The starting design was a helical minibinder of 72 residues, modelled against a putative addiction module antidote protein from Slackia.

Target sequence: MRTKFTSWDIQEYLKTEEDIADYLNAAIEENDPEFLQVALGDIARARGMMELSRQTGLSREHLYRALSKDGNPRIKTVEKILDALGVEMVFRKKSPKGKSADSVM

Starting binder sequence: MSRYERAFFRFVWLSLERKSGSPISEEEFQEAAEEYYDGLISPEALRARLRRLSGSEELAEEALELLAKLAQ

Predicted structure:
Amino acid sequence: MRTKFTSWDIQEYLKTEEDIADYLNAAIEENDPEFLQVALGDIARARGMMELSRQTGLSREHLYRALSKDGNPRIKTVEKILDALGVEMVFRKKSPKGKSADSVM
Amino acid sequence: MSRYERAFFRFVWLSLERKSGSPISEEEFQEAAEEYYDGLISPEALRARLRRLSGSEELAEEALELLAKLAQ
Repeated sequence: MRTKFTSWDIQEYLKTEEDIADYLNAAIEENDPEFLQVALGDIARARGMMELSRQTGLSREHLYRALSKDGNPRIKTVEKILDALGVEMVFRKKSPKGKSADSVM
Repeated sequence: MSRYERAFFRFVWLSLERKSGSPISEEEFQEAAEEYYDGLISPEALRARLRRLSGSEELAEEALELLAKLAQ
């Protein structure tokens, strides 16, 4: 049992590919590219930077830089990372700004 | 509430919706989660709302446990 809990504990909730997809979809709705990069970084650390490095062929140093809030990774780099994480990007029509619908299908 | 906290609430909502297999109102979920986070409703009241939204006591309990981590 943990005796101390911090806001960094999101990583322990990113256990499955489904959880990873949910978190990325949640993060992208903030419409903030820096936050999306932070979210990818949270996921990468949860899965392990060494393992992600091996799977993508990118160095750990490259991954740390690309996934920092100040990083500017190429879309192909992002796609490699997502593929290693077992998720893919899909697109839908953008909703009008303002109030969200009561439900999303 | 911070951008991180909003994203975490949305994460819990998406997880609940996916596992329930039915659409769940984001607005209704966010209202309940924010009231709980602010201390305005009890864990039991939140669980009841989550059960109503998801149709599942088990999923409601899972979502409550996630949200409780942020309310500490």

The binder sat on the target mainly through helix 1. Its Tyr4 and Ala7 lay against the target's Phe35, its Phe8 against Ile10, and its Phe11 among Ile10, Tyr13, Asp19, Asp22 and Tyr23. The binder's Arg3, Arg6, Arg10 and Arg18 formed salt bridges with acidic target residues, while Leu66 and Lys69 on helix 4 rested on the target's Tyr13.

All structures and effects on binding described here were inferred by computation, not observed in experiments. Each design was made by mutating the running best and was then compared with it.

## Design 1: Tyr37Arg

Tyr37Arg, on binder helix 2, was predicted to be neutral. The tyrosine had no lasting contact with the target, and the arginine only grazed the target's Met1. The added positive charge apparently found no partner, and the starting design remained the running best.

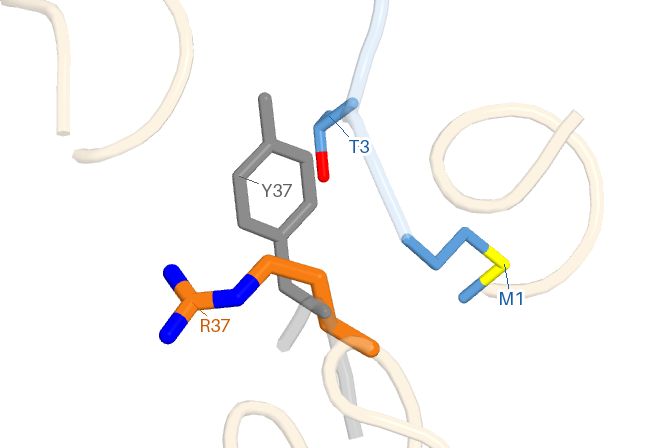
Tyr37Arg beside the target's Met1 and Thr3, with the old side chain in gray, the new one in orange and target residues in blue. Dashes in these pictures mark polar contacts in a single prediction; the text goes by what most predictions agree on, which may be fewer bonds.

## Design 2: Arg3Gly

Arg3Gly ranked far worse and was discarded. On helix 1, Arg3 had lain against the target's Glu30 and Phe35 and formed a salt bridge with Asp32, whereas glycine hardly reached Glu30 or Phe35. The losses spread along the helix: Ala7 left the target's Phe35, Arg10 lost its hydrogen bond to the backbone of the target's Ala26, and Phe11 left the target's Asp19. Glycine has no side chain to pack and favors helices poorly, so it may have loosened this whole stretch.

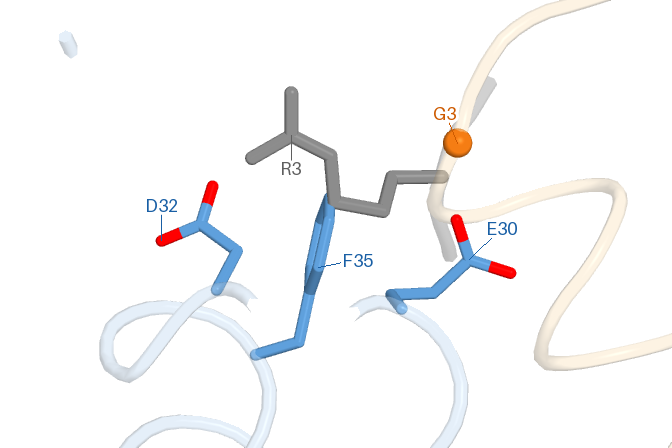
Arg3Gly with the target's Glu30, Asp32 and Phe35.

## Design 3: Glu26Lys

Glu26Lys came out ahead in the prediction and became the running best. The glutamate, on helix 2, had brushed the target's Asp102, and the lysine brushed the target's Glu29 instead. Such faint contacts explained little, but replacing a negative charge with a positive one plausibly suited this acidic surface.

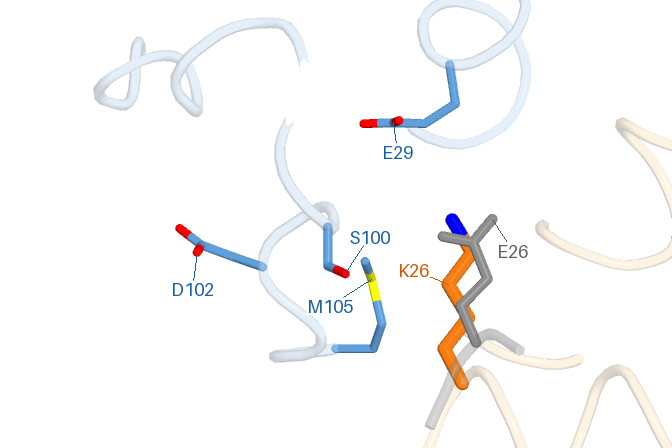
Glu26Lys with the target's Glu29, Ser100, Asp102 and Met105.

## Design 4: Lys69Arg

Lys69Arg ranked about level with the running best and was not kept. The lysine on helix 4 had packed against the target's Tyr13. Arginine preserved that contact, hydrogen-bonded to the same tyrosine and made a salt bridge with the target's Glu12. Meanwhile, the binder's Phe11 lost touch with the target's Ile10, which may have offset the new polar contacts.

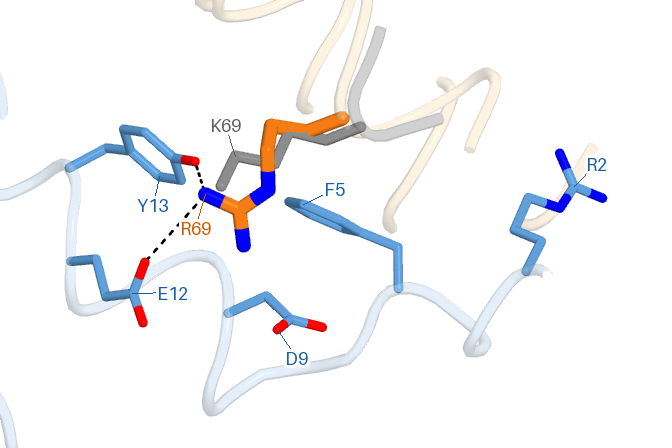
Lys69Arg with nearby target residues, including Asp9, Glu12 and Tyr13.

## Design 5: Phe11Trp + Lys69Ser

Together, Phe11Trp + Lys69Ser were predicted to be strongly deleterious, and both were dropped. Tryptophan met the same target residues as Phe11 and even added a hydrogen bond to the backbone of Asp19. The short serine, however, scarcely reached the target's Tyr13, where Lys69 had rested. The cost could have come from uncovering that tyrosine, from forcing a larger ring into the Phe11 site, or from both.

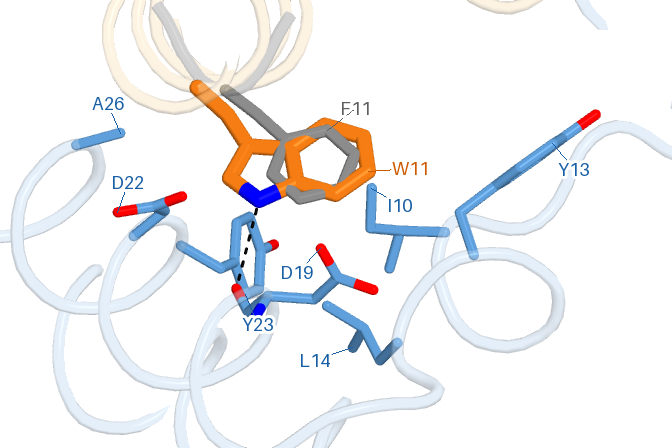
Phe11Trp among target residues including Ile10, Tyr13, Asp19, Asp22 and Tyr23.

## Design 6: Phe9Leu

The prediction for Phe9Leu was neutral, so the running best stood. Although position 9 lay on helix 1, neither side chain made steady contact with the target. Neighboring positions in a helix point in different directions, and this one seemed to tolerate a smaller hydrophobic residue.

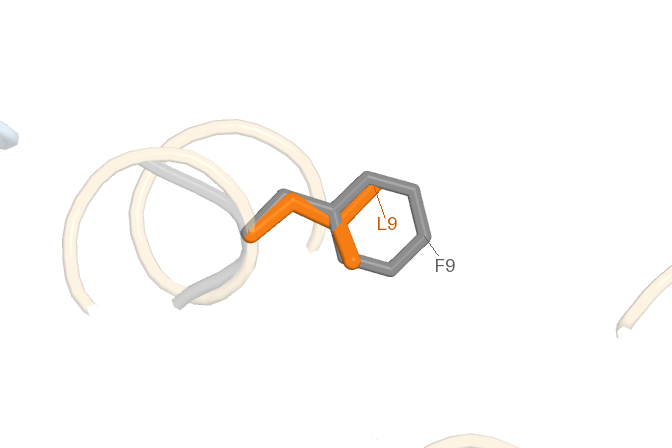
Phe9Leu, with no target residue close enough to be drawn.

## Design 7: Glu27Ala

Glu27Ala came out neither ahead nor behind in the prediction and was set aside. Neither residue at this helix 2 position engaged the target steadily. The adjacent Lys26 gained a salt bridge with the target's Glu29, perhaps because it no longer had an acidic neighbor competing for it, but this brought no clear advantage.

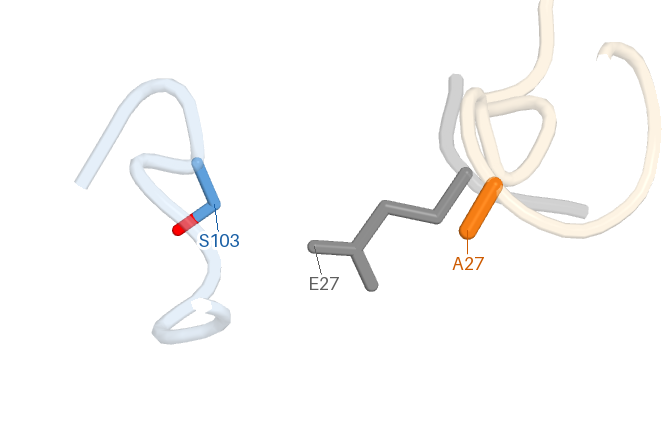
Glu27Ala near the target's Ser103.

## Design 8: Phe8Pro + Phe11Leu

Phe8Pro + Phe11Leu fell far behind in the prediction, and neither was carried forward. In the running best, Phe8 packed against the target's Phe5, Ile10 and Tyr13, next to the site filled by Phe11. The mutant could not be placed reliably on the target, so its contacts were unknown. Proline disrupts a helix's backbone hydrogen bonding, and leucine offers less surface than phenylalanine. Either could have contributed.

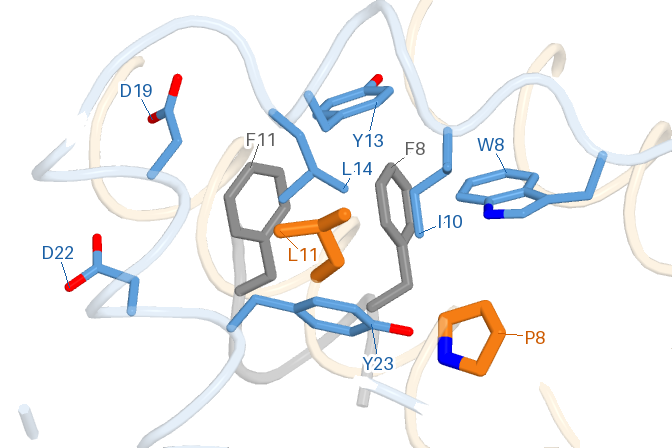
Phe8Pro + Phe11Leu with target residues including Trp8, Ile10, Tyr13 and Tyr23.

## Design 9: Phe11Asp + Leu70Asn

With Phe11Asp + Leu70Asn, the binder ranked far worse and was rejected. Again, no dependable bound arrangement emerged. Aspartate at position 11 would put a negative charge among hydrophobic side chains and close to the target's Asp19 and Asp22. Asparagine replaced a helix 4 leucine that had lain against the target's Phe5. Both swaps looked chemically unfavorable, though their effects could not be separated.

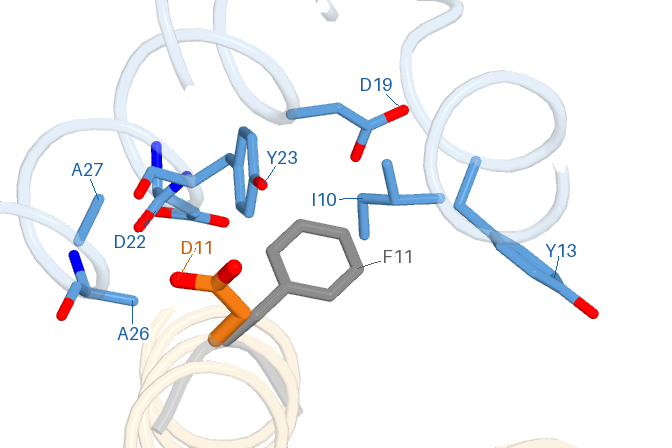
Phe11Asp, laid onto the earlier design's pose, with target residues including Ile10, Tyr13, Asp19, Asp22 and Tyr23.

## Design 10: Gln30Leu + Leu66Met

Gln30Leu + Leu66Met was predicted to be beneficial, and both mutations joined Glu26Lys in the running best. Position 30, on helix 2, had no steady target contact before or after, and Met66 packed against the target's Tyr13 as leucine had. Elsewhere, the binder's Phe8 gained contact with the target's Trp8, and its Arg10 and Lys26 formed salt bridges with the target's Glu29.

Flexible methionine may have fitted the tyrosine ring better, or Leu30 may have steadied the binder's fold. Neither was tested alone, so the credit belonged to the pair.

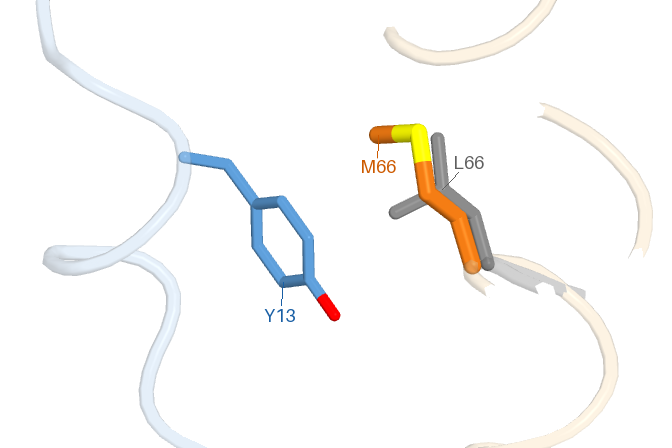
Leu66Met against the target's Tyr13.

## Design 11: Glu65Arg + Lys69Arg

Glu65Arg + Lys69Arg left the ranking essentially unchanged and was not adopted. Position 65, on helix 4, stayed clear of the target. In the new running best, Lys69 already had a salt bridge with the target's Glu12 and a hydrogen bond to Tyr13, and arginine added a bridge to Asp9. The binder's Tyr4 picked up the target's Ser7 and Asp42, but its Phe8 and Leu70 both left the target's Trp8. This looked like an even trade.

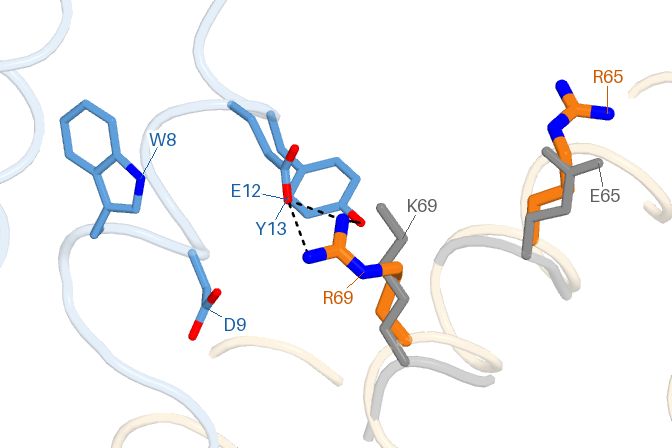
Glu65Arg + Lys69Arg with the target's Trp8, Asp9, Glu12 and Tyr13.

## Design 12: Arg6His

Arg6His ranked worse, leaving the running best in place. Arg6, on helix 1, had formed a salt bridge with the target's Glu30. Histidine, which is shorter and mostly uncharged at neutral pH, made only glancing contact there, a likely reason for the decline. The binder's Arg3 also lost a bridge to the target's Glu34, and Phe8 and Phe11 lost the target's Trp8 and Leu14, respectively. New contacts from the binder's Tyr4 and Gln72 did not make up the difference.

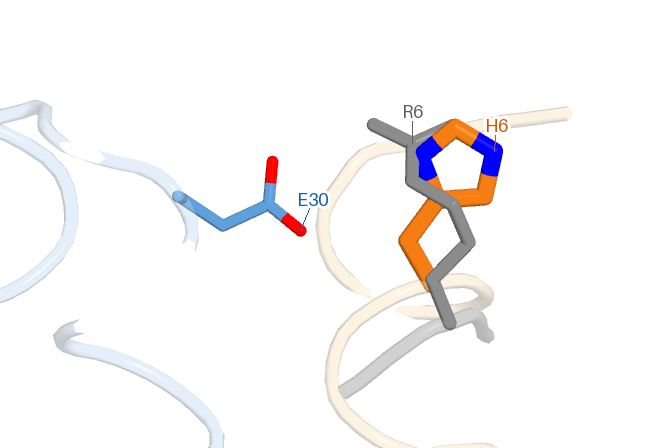
Arg6His beside the target's Glu30.

## Design 13: Tyr37Arg + Lys69Arg

Combining Tyr37Arg + Lys69Arg was predicted to be neutral, and neither was retained. Arg37 found no steady partner on the target. Arg69 engaged the target's Asp9, Glu12 and Tyr13, while the binder's Phe8 and Leu70 again withdrew from the target's Trp8. Each mutation had been neutral alone in an earlier background, and pairing them revealed no hidden benefit.

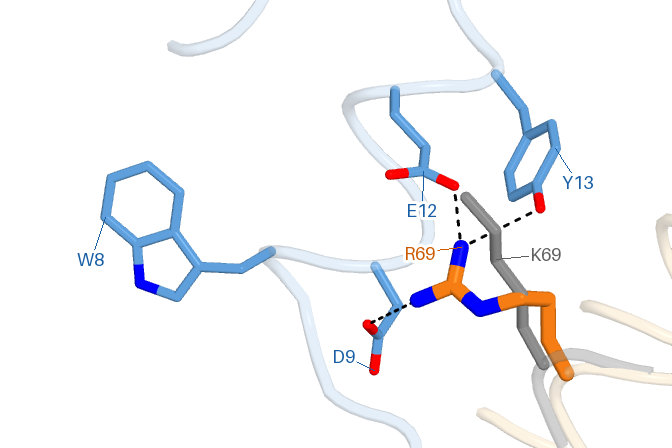
Lys69Arg, from the design with Tyr37Arg, near the target's Trp8, Asp9, Glu12 and Tyr13.

## Design 14: Phe9Leu + Lys69Arg

Phe9Leu + Lys69Arg tied roughly with the running best, which stayed as it was. Leu9, like the phenylalanine before it, lay outside the interface. Arg69 kept the lysine's polar contacts and added the target's Asp9, and once more the packing on the target's Trp8 disappeared.

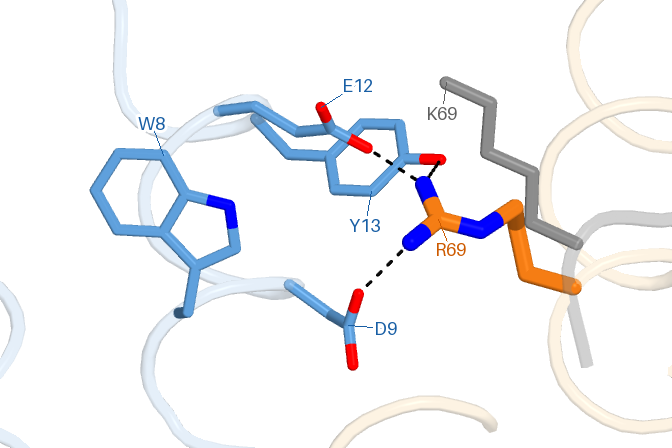
Lys69Arg, from the design with Phe9Leu, near the target's Trp8, Asp9, Glu12 and Tyr13.

## Design 15: Lys69Arg

On its own in this background, Lys69Arg was again predicted to be neutral and was not kept. The bridge to the target's Asp9 appeared and the contacts with the target's Trp8 vanished, so that exchange needed no second mutation. Arginine's broad charged group can reach several partners, but lysine seemed to serve this site equally well.

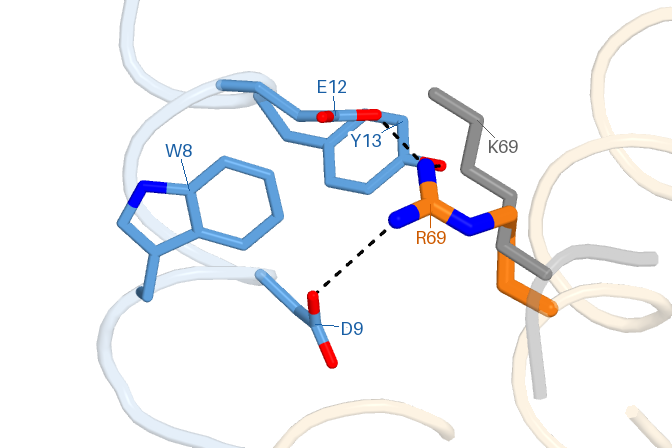
Lys69Arg with the target's Trp8, Asp9, Glu12 and Tyr13.

## Design 16: Arg3Ala + Glu35Ala

Arg3Ala + Glu35Ala came out about even in the prediction and did not replace the running best. Position 35, on binder helix 2, had no steady target contact either way. Ala3 gave up the salt bridges to the target's Asp32 and Glu34 but still packed against Glu30 and Phe35. Elsewhere, the binder's Tyr4 gained the target's Ser7 and Asp42, while the Trp8 contacts were lost.

The contrast with glycine suggested that position 3 depended more on close packing and helix stability than on charge. That inference was tentative, since the background differed and Glu35Ala came along too.

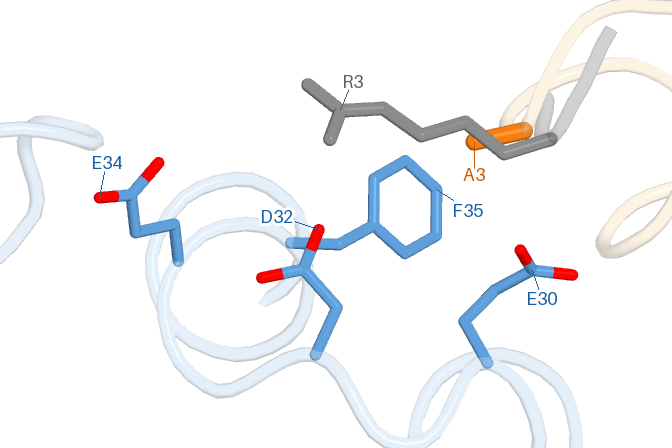
Arg3Ala with the target's Glu30, Asp32, Glu34 and Phe35.

## The resulting binder

The best design overall was design 10, carrying Glu26Lys + Gln30Leu + Leu66Met. It ranked far better than the start, and its interface was predicted with confidence.

Final binder sequence: MSRYERAFFRFVWLSLERKSGSPISKEEFLEAAEEYYDGLISPEALRARLRRLSGSEELAEEALEMLAKLAQ

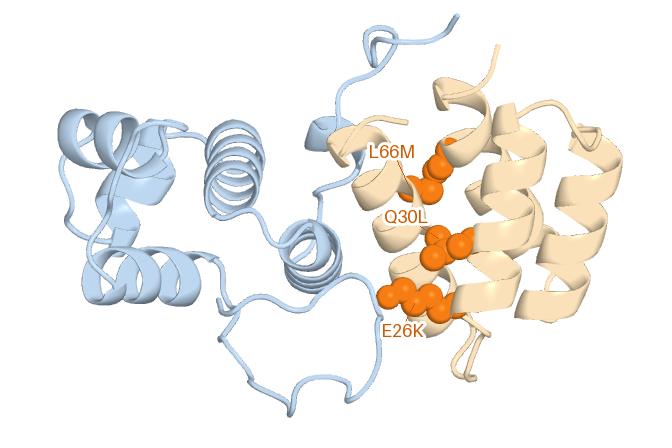
The whole final complex, with the target in pale blue, the binder in pale orange and the side chains that differ from the start as orange spheres.

## What the target wants

The predictions favored an intact helix 1 presenting hydrophobic side chains to the target. Binder Phe8 covered the target's Phe5, Trp8, Ile10 and Tyr13, and Phe11 sat among Ile10, Tyr13, Leu14 and Tyr23. Binder Tyr4 and Ala7 met the target's Phe35, and binder Leu14 met Ala26. Every design that replaced Phe11 fell far behind, though each carried a second mutation.

Around that core, the predictions favored long, positive side chains facing the target's acids: Arg6 at Glu30, Arg10 at Glu29 and Glu30, Arg18 at Asp19 and Asp22, and Lys26 at Glu29. Of these, only positions 6 and 26 were tested directly. On helix 4, the best model had Met66 on the target's Tyr13 (introduced together with Leu30) and Leu70 on the target's Phe5 and Trp8. Position 69 accepted lysine or arginine, and position 3 accepted arginine or alanine.

The predictions argued against glycine at position 3 and histidine at position 6. Less directly, they also disfavored proline at 8, an acid or a differently sized side chain at 11, and short polar residues at 69 or 70. The changes tried at positions 9, 27, 35, 37 and 65 offered no predicted gain, and an extra salt bridge did not by itself make a better design.